# A nanobody against a bacterial DUF2695 domain-containing protein

We start with a nanobody, a single antibody domain, set against a largely helical, acidic face of a bacterial DUF2695 domain-containing protein. Nothing here has been made or tested: structures and binding effects alike are computed.

Target: MAKNNDKAHQRALKNAWKQQQQEAFEADLPMTRPLFQLLFDYLDREVDKKGCDHSLTLTKRLLAERGVENAEAVIAWLNDNGGYCDCEVLFNVEEKFE

Starting nanobody: QVQLQESGGGLVQPGGSLRLSCAASGSNIDDYKMGWYRQAPGKQREPVAISKSRNLTLYAEPVKGRFTISRDNAQNKVYLQMNSLKPEDTAVYYCWLRGRDDIPKSWGQGTQVTVSS

The predicted pose of the binder on its target:
């Protein structure tokens, strides 16, 4: 019983730590999760059609079209999370929301 | 619930090729994002290739031009063709897929790829 409780306790600590990390990620987002989902969906379509020019051209277009007031902060956040071009946003950044 | 089983790993010399296979069961994979991750000893799991749709695939920079992800939706399988293998490709390779929900990705158990002289 004690050894089984230790194993279950360690699993619970890992789960609590993972929950805390997810909550910190959500709190630091520079825009809403639904707006990020709109961005990823937009990039899926536009990168498929137009390709990636190795910059954030399409990302910046969407942010402007949606009237995102803090677009510079969003761009900086994307760069910090591995998104320096539209393809990298889809490859590196989207997975953080999964 | 979708279950994934990888196969095709093994020991291969530098410059060689392997084809990894991932069999999915429990649901049709037509509308799912699918891909491959790998984890080398002592390193974090890293993305290798993503098939976001029939027409949109993305690759990690170190594998571009050498690896090709593909689907066989009729057989519910995903493949990773790995050519011109290098020692730094040595890792456990994991297949994953994800539907449209925010539910975590479904993962396979992994298949070991070792590239060594």
């Amino acid at each position: 019983m004690a050894k089984n409780n230790d194993k279950a306790h360690q699993r619970a600590l890992k789960n609590a730590w993972k929950q805390q990390q997810q909550e910190a990620f959500e709190a630091d987002l520079p825009m809403t999760r639904p707006l990020f989902q709109l961005l990823f969906d937009y990039l899926d379509r536009e990168v498929d059609k137009k390709g990636c020019d190795h910059s954030l051209t399409l990302t910046k277009r969407l942010l402007a079209e949606r009237g995102v007031e803090n677009a510079e902060a969003v761009i900086a956040w994307l760069n910090d999370n591995g998104g320096y071009c539209d393809c990298e946003v889809l490859f590196n950044v989207e997975e953080k929301f999964e | 619930q979708v279950q994934l089983q990888e196969s095709g790993g093994g020991l291969v010399q530098p410059g060689g090729s392997l084809r990894l296979s991932c069999a999915a069961s429990g649901s049709n994979i037509d509308d799912y994002k699918m891909g491959w991750y790998r984890q080398a000893p002592g390193k974090q799991r890293e993305p290798v290739a993503i098939s976001k749709s029939r027409n949109l695939t993305l690759y990690a920079e170190p594998v571009k031009g050498r690896f090709t992800i593909s689907r066989d939706n009729a057989q519910n399988k995903v493949y990773l063709q790995m050519n011109s293998l290098k020692p730094e490709d040595t890792a456990v390779y994991y297949c994953w897929l994800r539907g449209r929900d925010d539910i975590p990705k479904s993962w396979g158990q992994g298949t070991q790829v070792t590239v060594s002289s």

Numbering is sequential along each chain, with no antibody scheme applied. Binder lysines form the salt bridges: K33 with target E94 and E98, K52 with D44 and E94, and K105 with E98. Binder P47, I50, L58 and A60 gather around target F91, while L56 lies against D44 and D48. Binder Y37 hydrogen-bonds to target E95, and R98 rests on E98.

Each step changes the incumbent, the best design so far.

## Step 1: K52T, G99L and K105R

How does the binder fare with K52T in CDR2, plus G99L and K105R in CDR3? It is predicted to underperform the incumbent.

Threonine cannot reproduce K52's salt bridges to target D44 and E94. Arginine keeps the charge that K105 offered E98, and G99 had no stable contact. The variant has no reliable pose, and we cannot single out a cause.

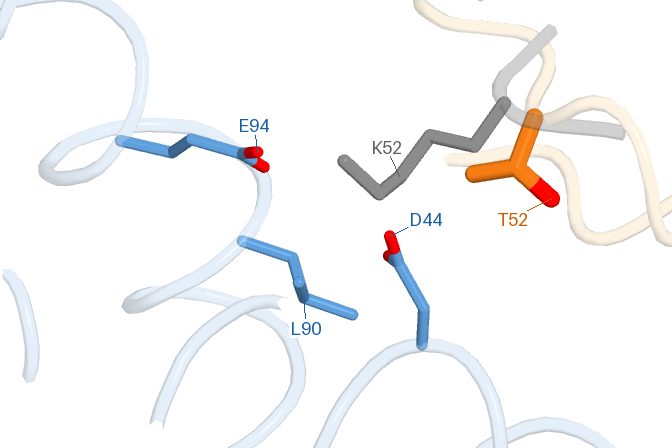
K52T beside target D44, L90 and E94, with the old side chain gray, the new one orange and target residues blue. Each close-up shows one of several predicted models, with close polar atoms joined by dashes; the text goes by what most predictions agree on, which may be fewer bonds.

## Step 2: N28I, K52I and S53L

Should we expect N28I in CDR1, with K52I and S53L in CDR2, to boost binding? Yes, a boost is predicted, and this becomes the incumbent.

I52 gives up the lysine's salt bridges but packs against target D44 and L90. L53 reaches D48, where serine made no lasting contact, and position 28 stays off the interface.

The binder also shifts. Its K33 now pairs with target D44, Y37 bonds to E98 and P47 meets E95, while L56 leaves D44, L58 leaves L90 and R98 leaves E98. Perhaps K33 takes over the charge pairing as the new hydrocarbon side chains add packing, but the changes share the credit.

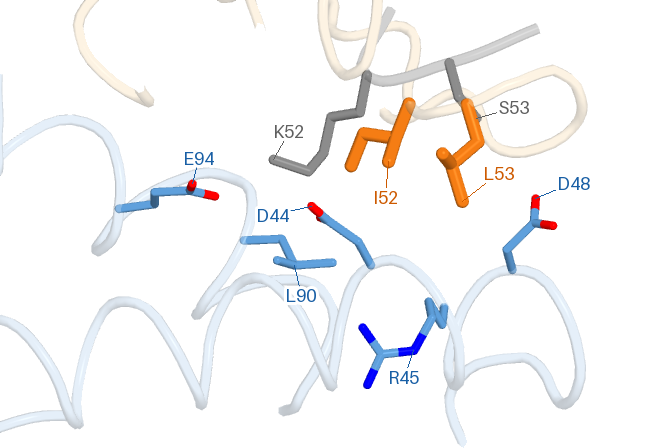
K52I and S53L with target D44, R45, D48, L90 and E94.

## Step 3: L53D, L56F and Y59P

Would L53D, L56F and Y59P, all in CDR2, raise or lower binding? The prediction is that they lower it sharply.

No dependable pose emerges. Aspartate may repel target D48, phenylalanine may crowd L56's place against V47 and D48, and proline may distort the backbone near F91. Any of these could contribute.

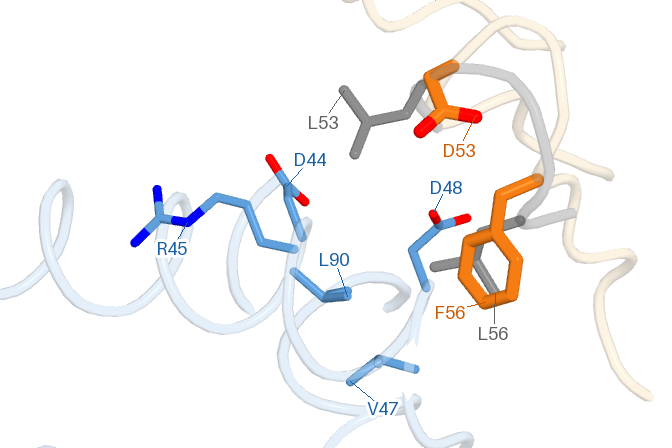
L56F and L53D, overlaid on the earlier pose, with target D44, R45, V47, D48 and L90.

## Step 4: I52F

What does I52F do on its own? It is expected to bind less well than the incumbent.

Isoleucine sat against target D44 and L90, and with phenylalanine the placement becomes uncertain. Both are hydrophobic, so size or shape is the likelier problem.

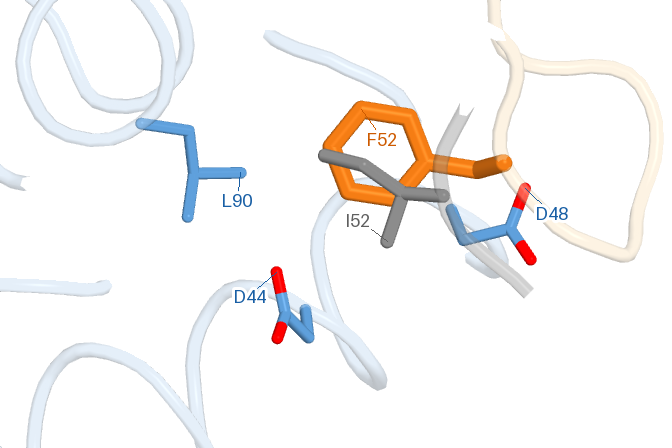
I52F with target D44, D48 and L90.

## Step 5: K33H, I50F and I52N

Can we expect a boost from K33H, I50F and I52N? No, expect a steep decline.

Histidine, shorter and mostly neutral, is a poor substitute for K33 between target D44 and E94. Phenylalanine adds bulk where I50 met F91, and asparagine puts a polar group where I52 met L90. With no settled pose, these remain suspicions.

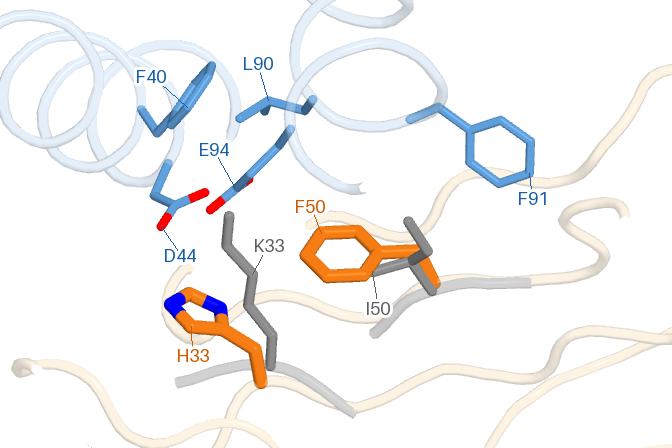
K33H and I50F, overlaid on the earlier pose, with target F40, D44, L90, F91 and E94.

## Step 6: R98Y

Which way does R98Y in CDR3 move binding? Far down, in the prediction.

In the incumbent, R98 forms a salt bridge with target E94. Tyrosine has no positive charge to offer, and the variant finds no convincing pose, which suggests that the bridge helps hold the binder in place.

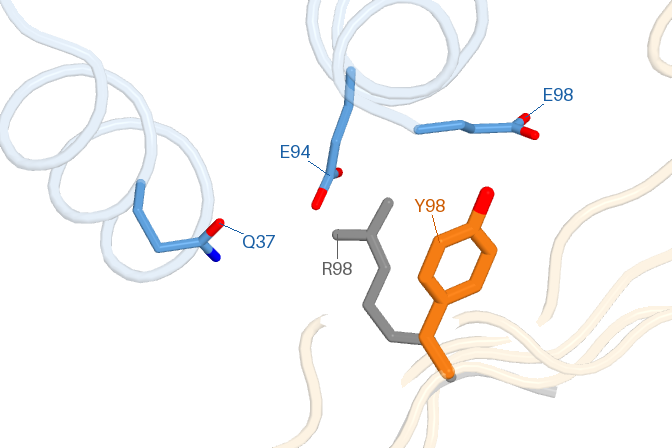
R98Y, overlaid on the earlier pose, with target Q37, E94 and E98.

## Step 7: I29L, K33R and L53G

How do I29L, K33R and L53G compare with the incumbent? They are predicted to fall far short.

I29 had no regular contact. Arginine keeps K33's charge but changes the shape presented to target D44 and E94, while glycine removes the side chain that lay on D48. The pose is unresolved, so we cannot say whether arginine alone would be tolerated.

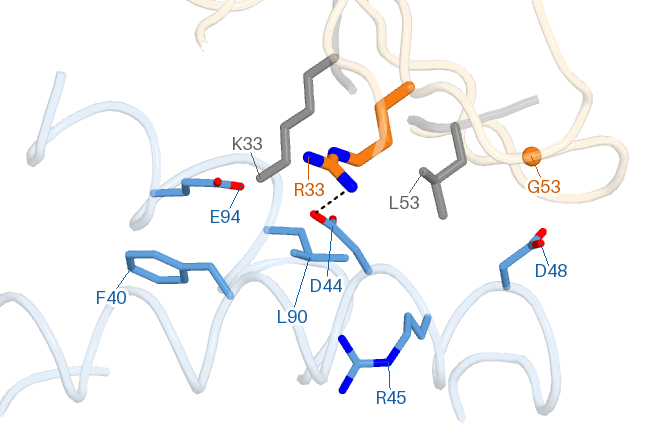
K33R and L53G with target F40, D44, R45, D48, L90 and E94.

## Step 8: K33A, L53A and Y59H

Should K33A, L53A and Y59H strengthen binding? No, a large drop is expected.

The alanines remove the charge that paired with target D44 and E94 and most of the side chain against D48. Y59 only grazed F91, so the alanines are the likelier reason that no clear pose forms, though neither is tried alone.

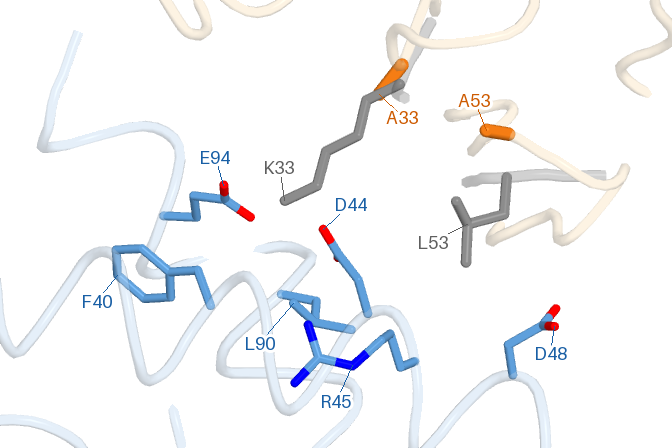
K33A and L53A, overlaid on the earlier pose, with target F40, D44, R45, D48, L90 and E94.

## Step 9: N55K

Would N55K in CDR2 raise or lower binding? Lower it, the prediction says.

A lysine near target D48 sounds attractive, yet it only brushes that residue, as asparagine did, and forms no salt bridge. Binder Y37 also loses its hydrogen bond to target E98. The contacts offer no clear explanation for the decline.

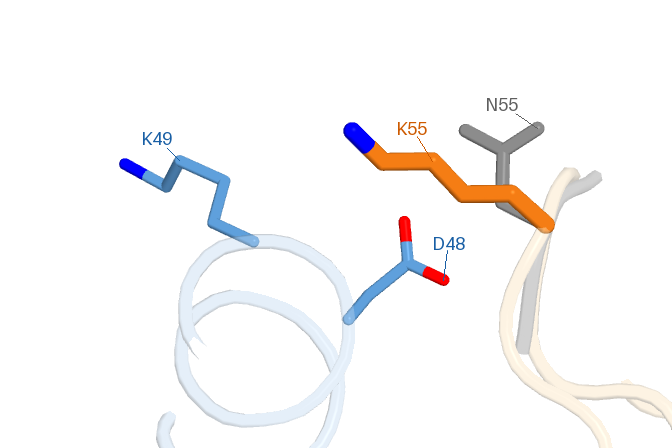
N55K with target D48 and K49.

## Step 10: Y59L

Where does Y59L leave the binder? It is predicted to roughly match the incumbent, which stays.

Both side chains merely skim target F91, so the ring seems dispensable. The bond from binder Y37 to target E98 disappears again, this time without evident cost.

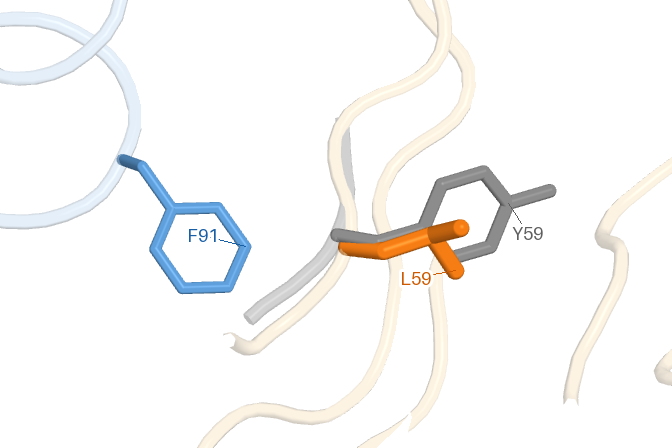
Y59L with target F91.

## Step 11: L58V

Is L58V in CDR2 likely to help? No, expect much weaker binding.

L58 packs against target C87 and F91, and valine leaves no trustworthy pose. It is a carbon shorter and branches closer to the backbone, so it probably cannot fill this hydrophobic patch.

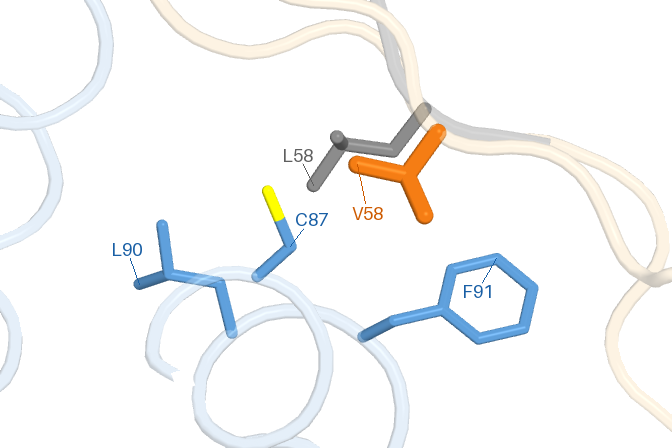
L58V with target C87, L90 and F91.

## Step 12: R98L

Does R98L send binding up or down? Steeply down, by prediction.

Leucine cannot form the salt bridge to target E94, and the pose again becomes uncertain. Neither an aromatic nor an aliphatic side chain appears to replace the charge.

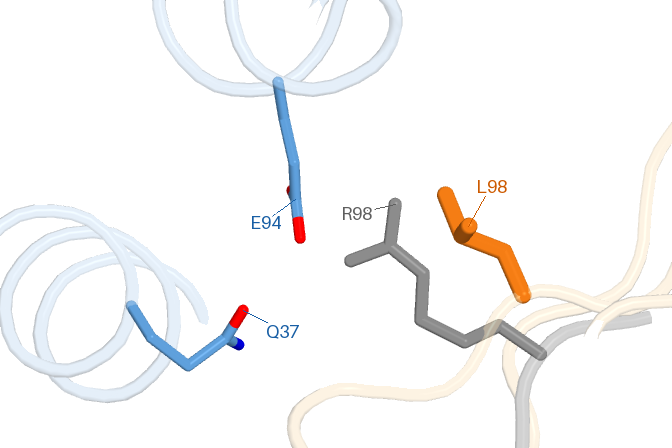
R98L, overlaid on the earlier pose, with target Q37 and E94.

## Step 13: P104R

How does P104R in CDR3 affect the binder? It is predicted to outperform the incumbent, and replaces it.

The contacts do not show why. Arginine, like proline, makes only glancing contact with target E98, and binder Y37 loses its bond to that residue. Longer-range attraction to the acidic surface or a freer loop might be responsible.

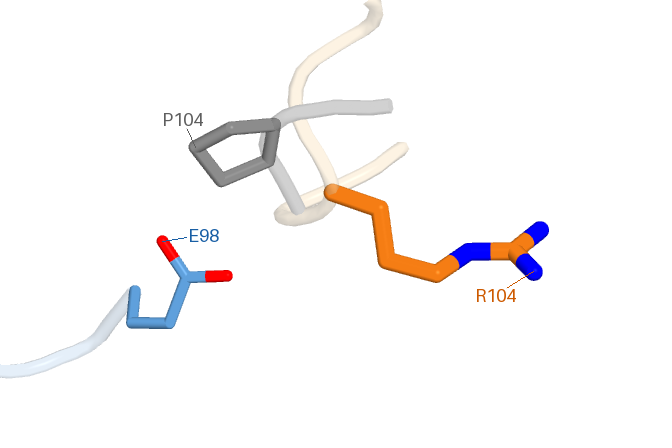
P104R with target E98.

## Step 14: I103F

Should we expect a boost from I103F, next door in CDR3? Yes, stronger binding is predicted, and we carry it forward.

Isoleucine only skirted target R33, Q37 and E98. Phenylalanine packs against Q37, F40, E94 and F97. The broad ring apparently reaches a partly aromatic patch that isoleucine left uncovered.

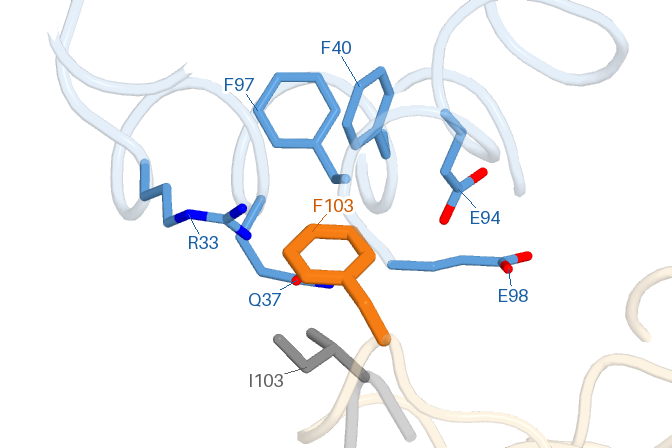
I103F with target R33, Q37, F40, E94, F97 and E98.

## Step 15: R98D

Would R98D be expected to raise or lower binding? Lower it, and by a wide margin.

The salt bridge gives way to a negative charge close to target E94. Binder Y37 loses its hydrogen bond to E95, and F103 comes off E94. Repulsion may add to the damage, but tyrosine and leucine suggest that losing arginine is costly enough.

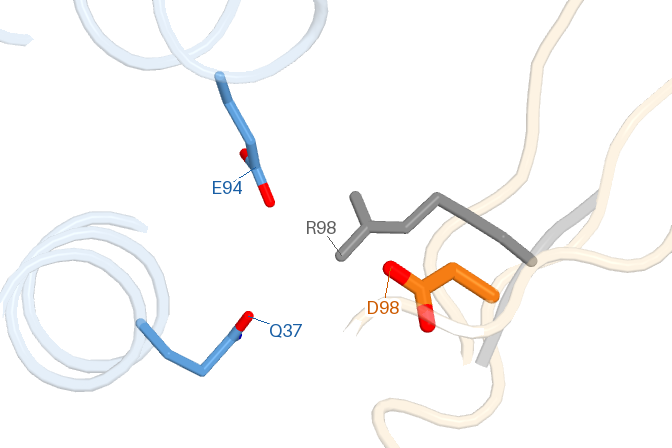
R98D with target Q37 and E94.

## Step 16: L56Y

How does L56Y in CDR2 measure up? It is predicted to trail the incumbent.

Tyrosine keeps leucine's packing on target V47 and D48 and its backbone hydrogen bond to D48, and also reaches G51. Binder I52 gains V47, and the backbones of L53 and R54 bond to D48. However, L53 leaves D44, L58 leaves L90 and F103 leaves E94. The new contacts seem to cost more valuable packing elsewhere.

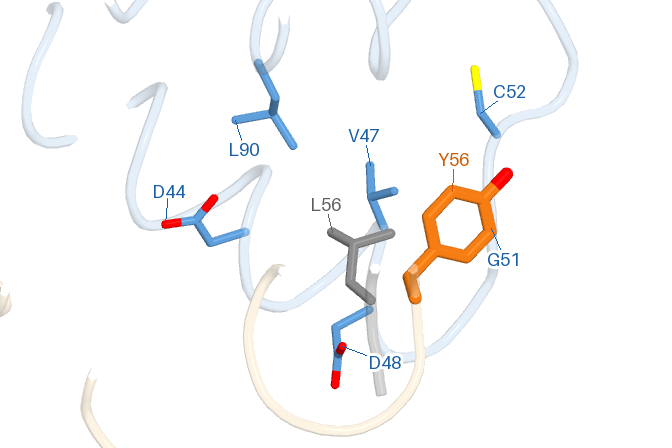
L56Y with target D44, V47, D48, G51, C52 and L90.

## The resulting design

The best design carries N28I, K52I, S53L, I103F and P104R. It is predicted to bind far better than the start, with moderate confidence in its interface.

Final nanobody: QVQLQESGGGLVQPGGSLRLSCAASGSIIDDYKMGWYRQAPGKQREPVAISILRNLTLYAEPVKGRFTISRDNAQNKVYLQMNSLKPEDTAVYYCWLRGRDDFRKSWGQGTQVTVSS

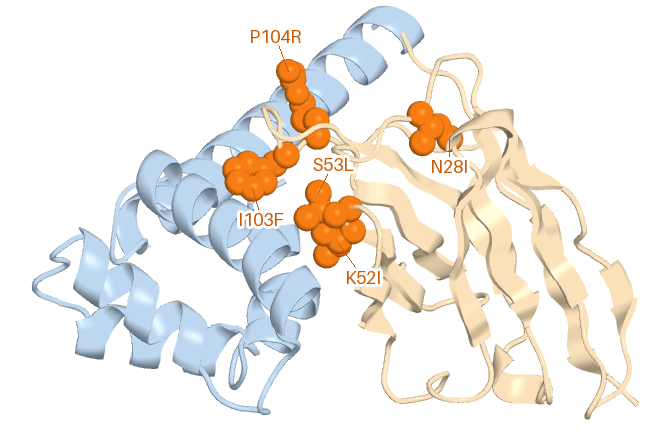
The final complex, with the target pale blue, the binder pale orange and side chains that differ from the start as orange spheres.

## What this target wants

The predictions favor positive charges that reach the target's acids. Binder R98, paired with target E94, has the clearest support. In the final model, K33 also bridges D44 and E94, R100 pairs with D41 and D44, and K105 with E98. Arginine is favored over proline at 104, for reasons that remain unclear.

They also favor well-fitted hydrophobic side chains: binder L58 on target C87, L90 and F91, flanked by P47, I50 and A60, and F103 against F40 and F97. Aliphatic I52, L53 and L56 cover the target helix from D44 to D48, while position 59 tolerates leucine.

The predictions argue against neutral or acidic replacements at binder position 98, valine at 58, aromatic rings at 52 or 56, and lysine at 55. Changes at 33, and small or acidic residues at 53, also warrant caution, though they appear only in combination with other changes.